A single tryptophan, the only one in the target chain, lies on a strand in a site of helices, strands and loops rich in aliphatic side chains. The target is a putative quinol monooxygenase from Frankia, or possibly one domain of it, and the binder is a nanobody. All structures and outcomes here are model predictions, so experiments could tell a different story.

Target: MSVVVVAVLKPLPERRAQVRAAFEAAFPLVHEQDAGCELYALHENDDEFVIVEKWTSEDLLDEHGTSAAMKTLVSGLDGGLAEAPVIRRLRAIPLGTASQGQL

Starting nanobody: QVQLQESGGGLVQPGGSLRLSCIASGRTFDIYEVGWFRQVPGKERTFVSGIEWGWNYPYYVNSVKGRFTISRDRAKNTVYLQMNSLKPEDTAVYYCAAKVGENEFDYWGQGTQVTVSS

Modelled complex:
Amino acid sequence: MSVVVVAVLKPLPERRAQVRAAFEAAFPLVHEQDAGCELYALHENDDEFVIVEKWTSEDLLDEHGTSAAMKTLVSGLDGGLAEAPVIRRLRAIPLGTASQGQL
Amino acid sequence: QVQLQESGGGLVQPGGSLRLSCIASGRTFDIYEVGWFRQVPGKERTFVSGIEWGWNYPYYVNSVKGRFTISRDRAKNTVYLQMNSLKPEDTAVYYCAAKVGENEFDYWGQGTQVTVSS
């Protein structure tokens, strides 16, 4: 069963460049190496970064959490966040068309 | 519907080490975070360390930073707290707790005693 994830990261203002660099280092690794990743997309507003993800299964999402790519990301984020990441694992509620109502 | 079971407490001399384990069972997919708290008799439980469940992102209160390490073994659904350089002030009952849904620690283990004395 596919899984959608939303991850919200709040950088310390003085560490925003460090946090951005950590994403830049890790995202290619996730895209290339972490099996089951259908989407891993970085977004931002003035205060935070948000990653929207889609995985083919819960098991492959679990493997991502301990992957070399994730270790690279977590290491690069060290000391850069105002608080722990907020991460939500989500089940789809399909409504409407697949293109408009599902990721 | 998460159940948590601690183990690994005991008696140790100052400067010694212990490794606590917290085994999670039930609907572990819904866990956002697991934390360790400690309680001295007659006082409120206080936060020690936590790990964000999805990214294995660890964090600590200042008094244990550098001495304690929290980690997770996904295959065993277990969270560990490695406690090094233990001090008498670390003596307490240690509880693991899980956040599910809202931003509160809703599920608690029964506790494991850690005693640091010379």

Numbering runs sequentially along each chain, with no antibody scheme. Every change is made in the binder, and each variant is compared with the parent sequence, the best design so far.

## Positions 29 and 54

The first variant changes phenylalanine 29 to leucine in CDR1 and glycine 54 to aspartate in CDR2. Neither old residue has contacts to describe, since the starting design cannot be placed reliably. The variant ranks higher and becomes the parent sequence. Asp54 rests against the target's Ile87 and forms a salt bridge with its Arg89, which may anchor the loop. Leu29 makes no consistent contact.

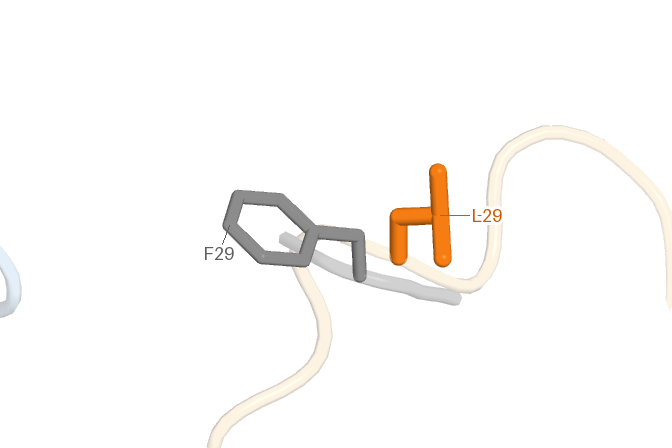
Phenylalanine 29 to leucine, with the old binder overlaid on the new pose and no target residue in range; close-ups show old side chains gray, new ones orange and target residues blue. Each close-up shows one of several predicted models, with close polar atoms joined by dashes; the text goes by what most predictions agree on, which may be fewer bonds.

## Positions 56 and 59

Asparagine 56 to aspartate is paired with tyrosine 59 to phenylalanine, both in CDR2. Asn56 has no regular partner, while Tyr59 lies against the target's Ala84. The ranking is about level, and the parent sequence stays. Asp56 also lacks a partner and Phe59 keeps the Ala84 contact, suggesting that the hydroxyl matters little.

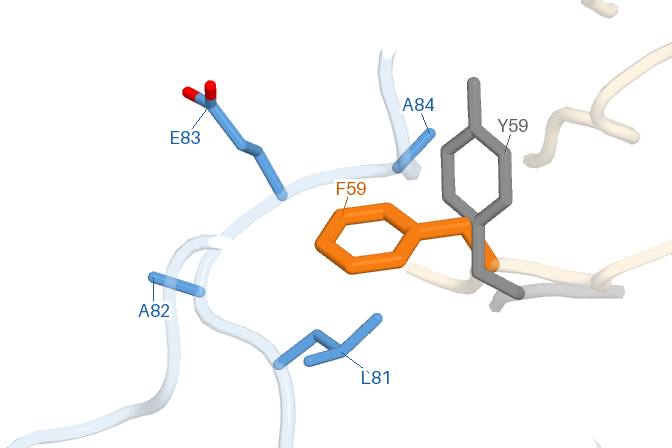
Tyrosine 59 to phenylalanine, beside target residues Leu81 to Ala84.

## Positions 32, 52, 57 and 103

This variant combines tyrosine 32 to aspartate, glutamate 52 to aspartate, tyrosine 57 to asparagine and asparagine 103 to tyrosine. Tyr32 grazes the target's Arg88, to which Asn103 in CDR3 hydrogen bonds. Glu52 meets the target's Ile87, and Tyr57 covers its Val74, Leu81 and Pro85. The variant ranks far lower, with no reliable pose. Losing the Tyr57 ring from a nonpolar patch is a plausible cost, but the four effects cannot be separated.

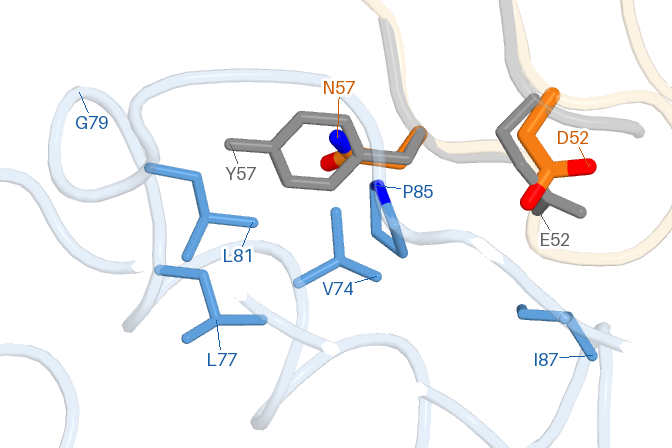
Tyrosine 57 to asparagine and glutamate 52 to aspartate, overlaid on the parent's pose near target Val74, Leu81, Pro85 and Ile87.

## Position 54

Changing aspartate 54 to glycine reverts the residue that touches the target's Ile87 and Arg89. It ranks lower, and the pose becomes uncertain. Leu29 alone is therefore not enough, and the loop seems to need a side chain here that reaches the target.

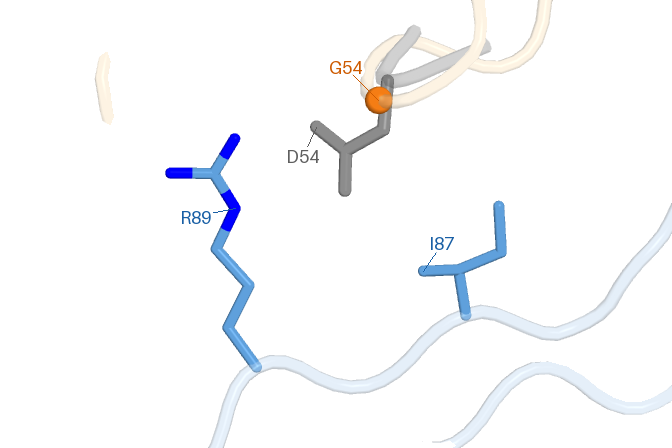
Aspartate 54 to glycine, near target Ile87 and Arg89.

## Positions 32 and 55

Next come tyrosine 32 to aspartate and tryptophan 55 to glutamate. Tyr32 only brushes the target's Arg88, whereas the binder's Trp55, in CDR2, fills a pocket of target residues Ala7, Leu9, Ile51, Met70, Leu73, Leu77, Pro85 and Ile87. The pair ranks far lower and has no dependable placement. Burying a carboxylate among nonpolar groups is costly, making Glu55 the likelier cause, though Asp32 may contribute.

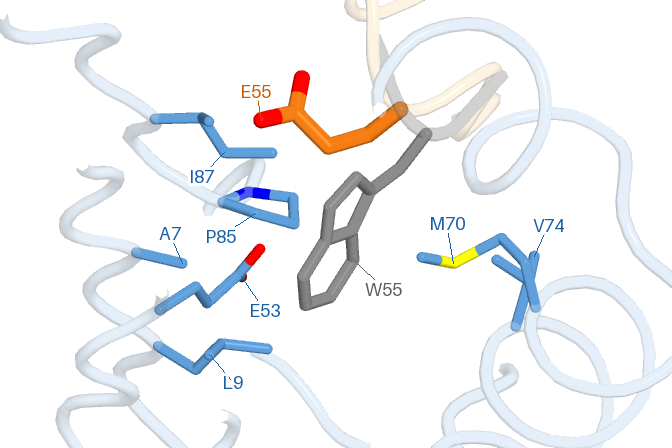
Tryptophan 55 to glutamate, overlaid on the parent's pose among target Ala7, Leu9, Met70, Pro85 and Ile87.

## Positions 32, 57, 58 and 103

The changes are tyrosine 32 to isoleucine, tyrosine 57 to alanine, proline 58 to alanine and asparagine 103 to proline. Tyr32 and Asn103 reach the target's Arg88, Tyr57 lies over its Val74, Leu81 and Pro85, and Pro58 has no lasting contact. Together they rank far lower, leaving the pose unresolved. Alanine cannot cover the same surface as tyrosine, and proline may distort CDR3, but neither explanation is tested alone.

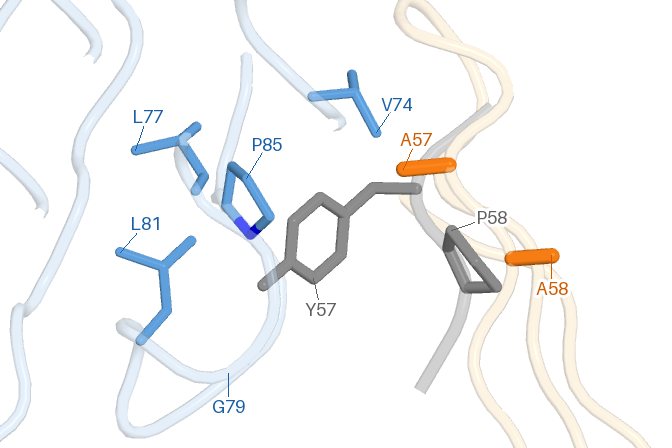
Tyrosine 57 to alanine and proline 58 to alanine, near target Val74, Leu77, Leu81 and Pro85.

## Position 52

Glutamate 52 to aspartate now appears by itself, at a residue that leans on the target's Ile87. This variant ranks lower and cannot be placed with confidence. The charge is unchanged, so the extra methylene of glutamate probably matters, for reach or for nonpolar contact.

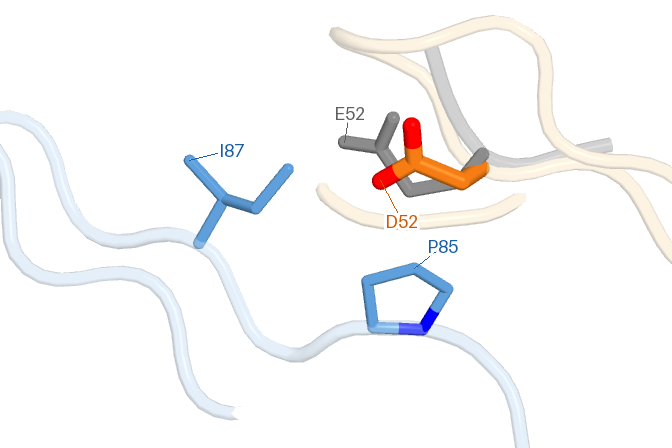
Glutamate 52 to aspartate, beside target Pro85 and Ile87.

## Position 30

Aspartate 30 to glycine alters a CDR1 residue with no consistent target contact. The ranking holds roughly steady, and the change is not kept. Glycine finds no partner either, so the aspartate apparently adds little.

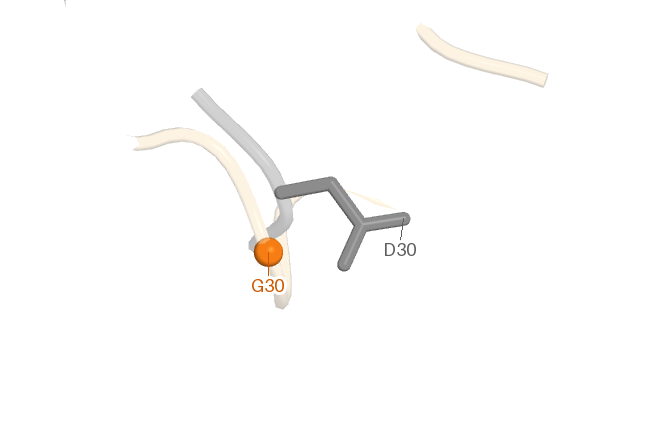
Aspartate 30 to glycine, with no target residue near enough to draw.

## Positions 30, 31, 54 and 58

Here the changes are aspartate 30 to phenylalanine, isoleucine 31 to glutamate, aspartate 54 to tyrosine and proline 58 to lysine. Of the old residues, only Asp54 engages the target steadily, at Ile87 and Arg89. The combination ranks higher and is the new parent sequence.

Phe30 settles against the target's Leu61, Ile87 and Arg89. Glu31 lies along the target's Arg88 and hydrogen bonds to the backbone of its Arg89. Tyr54 contacts target Leu61, His64, Gly65, Met70 and Ile87, with a hydrogen bond to the Leu61 backbone, while Lys58 has no steady partner. Broader packing may outweigh the lost salt bridge, although this variant cannot apportion the credit.

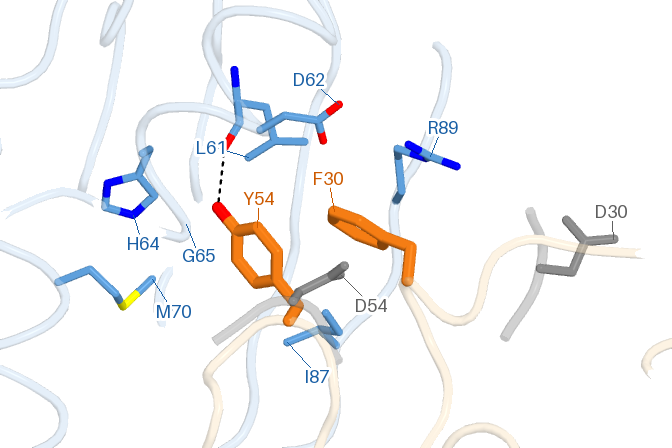
Aspartate 54 to tyrosine and aspartate 30 to phenylalanine, near target Leu61, His64, Met70, Ile87 and Arg89.

## Positions 56 and 100

Asparagine 56 to threonine accompanies valine 100 to glycine in CDR3. The old residues just skim the target's Val74 and Arg88, respectively. The result ranks lower. Neither replacement holds a contact, and the binder's framework Arg74 leaves the target's Thr66. Such small losses do not clearly explain the drop.

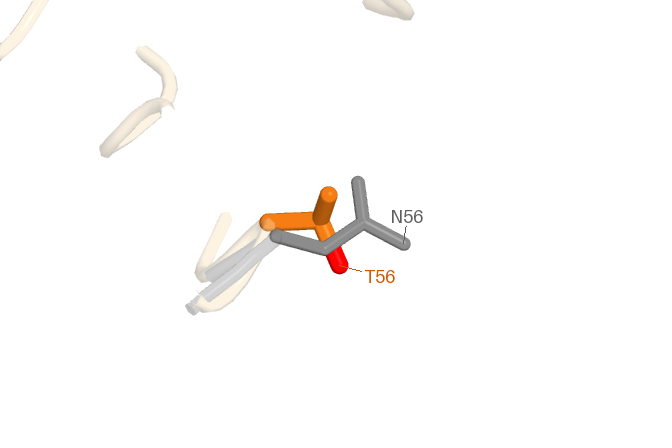
Asparagine 56 to threonine, with no target residue close enough to show.

## Positions 31, 52, 59 and 101

This variant carries glutamate 31 to aspartate, glutamate 52 to isoleucine, tyrosine 59 to lysine and glycine 101 to aspartate. Glu31 engages the target's Arg88 and Arg89, Glu52 its Pro85 and Tyr59 its Ala84, while Gly101 in CDR3 grazes target Val86 and Arg88. It ranks far lower, and no convincing pose remains. All four positions face one stretch of the target, so the disruptions may add up.

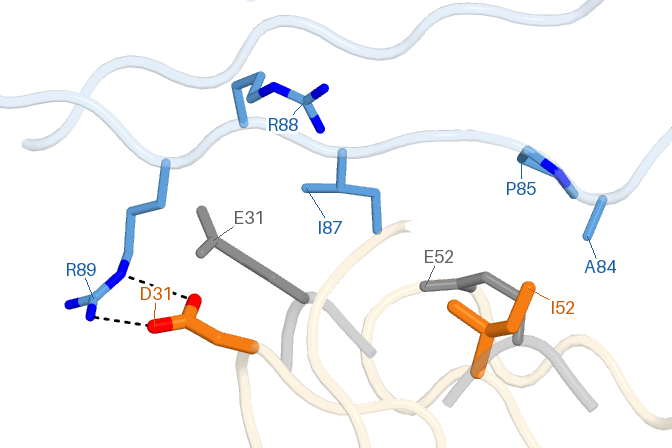
Glutamate 31 to aspartate and glutamate 52 to isoleucine, along target Ala84, Pro85, Ile87, Arg88 and Arg89.

## Position 30 again

Phenylalanine 30 to aspartate reverts the residue lying on the target's Leu61, Ile87 and Arg89. The reversion ranks lower. Asp30 makes no steady contact, and the binder's Glu31 loses its backbone hydrogen bond. Even with a target arginine nearby, nonpolar packing seems more useful here than negative charge.

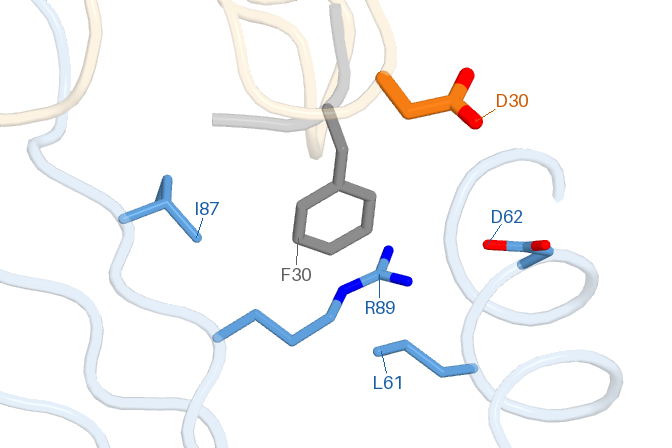
Phenylalanine 30 to aspartate, near target Leu61, Asp62, Ile87 and Arg89.

## Position 54 again

Tyrosine 54 to glycine replaces the ring that touches the target's Leu61, His64, Gly65, Met70 and Ile87. The variant ranks far lower and loses its defined pose. Tyrosine probably holds the interface together by spanning helix and strand, which glycine cannot do.

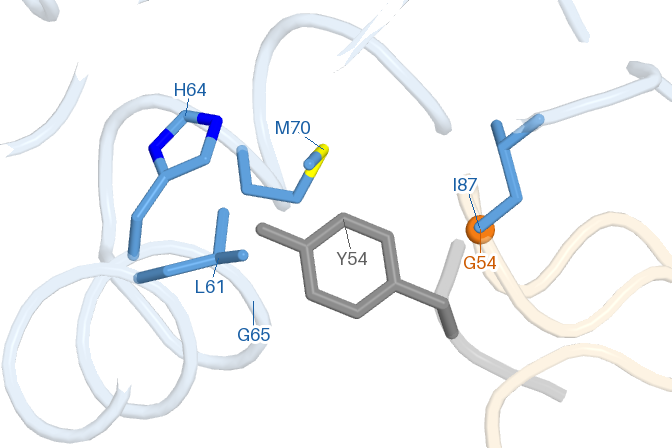
Tyrosine 54 to glycine, overlaid on the parent's pose near target Leu61, His64, Gly65, Met70 and Ile87.

## Position 55

The change is tryptophan 55 to tyrosine, in the pocket lined by the target's Ala7, Leu9, Ile51, Met70, Leu73, Val74, Leu77, Pro85 and Ile87. This one ranks higher and is carried forward. Tyr55 keeps all those contacts except Ile51 and Leu77. The binder's Tyr54 gains the target's Val5 but gives up Gly65 and the Leu61 hydrogen bond, while binder Glu52 regains target Ile87. A smaller aromatic ring may let the loop seat more comfortably.

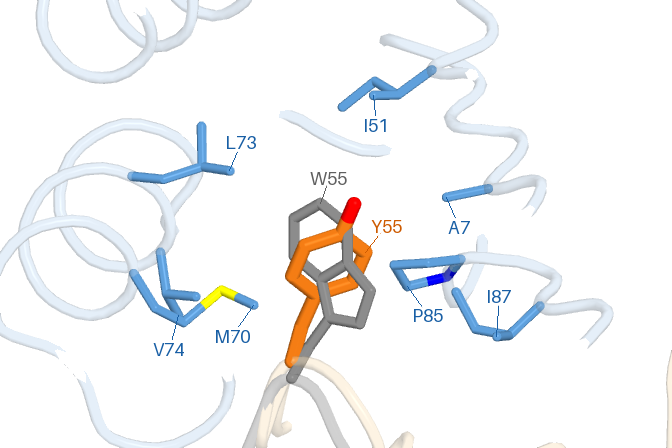
Tryptophan 55 to tyrosine, among target Ala7, Ile51, Met70, Leu73, Val74, Pro85 and Ile87.

## Position 101

Glycine 101 to phenylalanine changes a residue in only glancing contact with the target's Val86. Ranking higher, the variant takes over as the parent sequence. Phe101 lies against target Val86 and Arg88, and the binder's Glu102 gains a salt bridge to that arginine. The ring likely covers exposed strand surface and helps position CDR3.

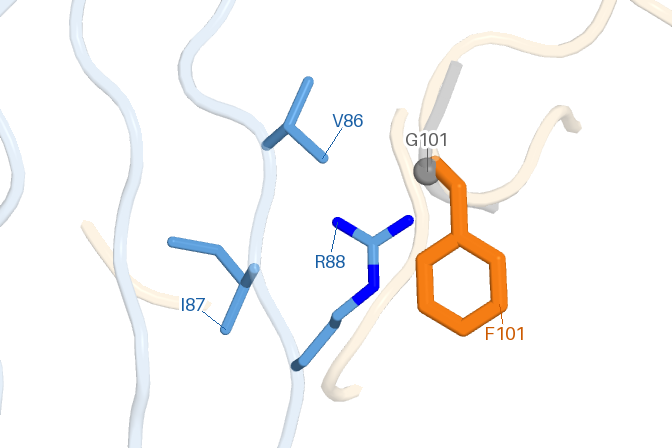
Glycine 101 to phenylalanine, beside target Val86, Ile87 and Arg88.

## Another change at position 30

Phenylalanine 30 to tryptophan enlarges a residue that now touches the target's Val5, Leu61, Ile87 and Arg89. It ranks far lower. Trp30 keeps target Leu61 and Arg89 but trades Val5 and Ile87 for Asp62, and the binder's Glu31 loses its packing against target Ile87 and Arg88. The indole appears too bulky to sit where phenylalanine does.

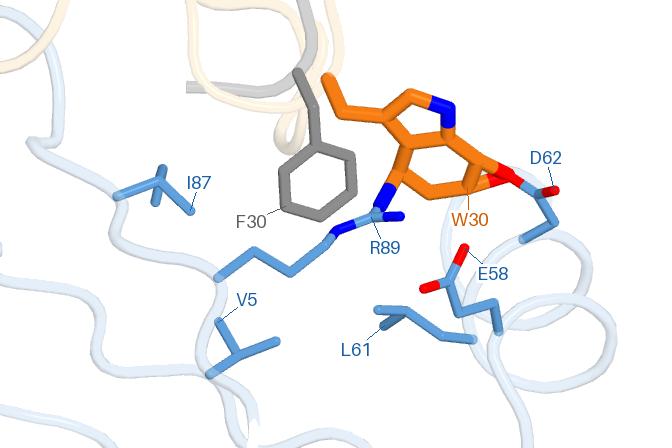
Phenylalanine 30 to tryptophan, near target Val5, Leu61, Asp62, Ile87 and Arg89.

## Positions 30 and 101

Phenylalanine 30 to glycine is combined with phenylalanine 101 to glycine. The first ring contacts the target's Val5, Leu61, Ile87 and Arg89, and the second its Val86 and Arg88. The double change ranks far lower. Gly30 has no steady contact, Gly101 merely brushes target Val86 and Ile87, and the binder's Glu31 loses much of its hold on that strand. Both losses probably count, in line with the single changes at these positions.

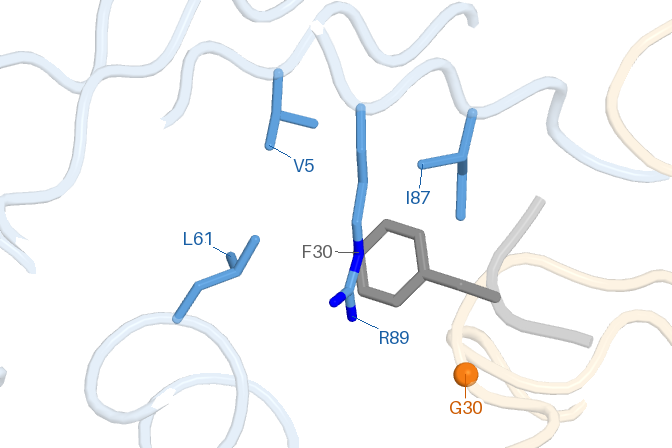
Phenylalanine 30 to glycine, near target Val5, Leu61, Ile87 and Arg89.

## What this target wants

The best design is the parent sequence reached with glycine 101 to phenylalanine. It differs from the start by Leu29, Phe30, Glu31, Tyr54, Tyr55, Lys58 and Phe101, ranks far higher, and has a confidently predicted interface.

Final nanobody: QVQLQESGGGLVQPGGSLRLSCIASGRTLFEYEVGWFRQVPGKERTFVSGIEWYYNYKYYVNSVKGRFTISRDRAKNTVYLQMNSLKPEDTAVYYCAAKVFENEFDYWGQGTQVTVSS

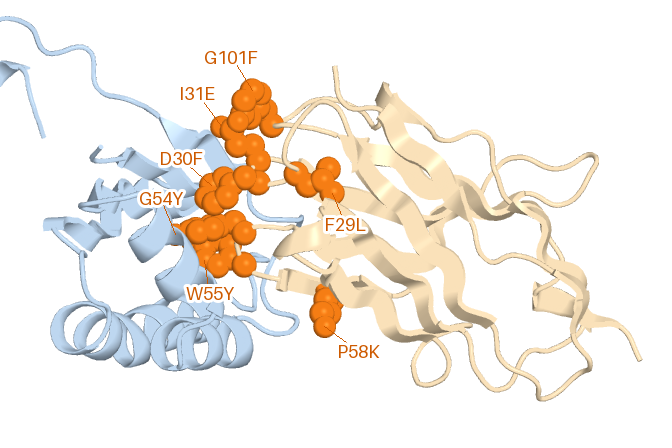
The final complex, with the target pale blue, the binder pale orange and side chains that differ from the start as orange spheres.

The predictions favor aromatic rings of the right size around the target's strand from Val86 to Arg89. Binder position 55 does best with tyrosine in the nonpolar pocket. Tyr54 spans from target Ile87 to the helical Leu61, His64 and Met70, and in the final model hydrogen bonds to target Glu53 and His64. Phenylalanine suits binder position 30, beside target Leu61 and Ile87, and position 101, over target Val86 and Arg88.

Around this core, the models favor keeping the full length of binder Glu52. They also place binder Tyr57 on target Leu77, Leu81 and Pro85, Glu31 at the target's Arg89 backbone, Glu102 at its Arg88 and framework Arg74 at its Asp62, though none of these four is tested alone.

The predictions argue against glycine at binder positions 54 and 101, aspartate at 52, and either aspartate or the oversized tryptophan at 30. With less certainty, because other changes came along, they also discourage a charge in the pocket at 55 and a small side chain at 57.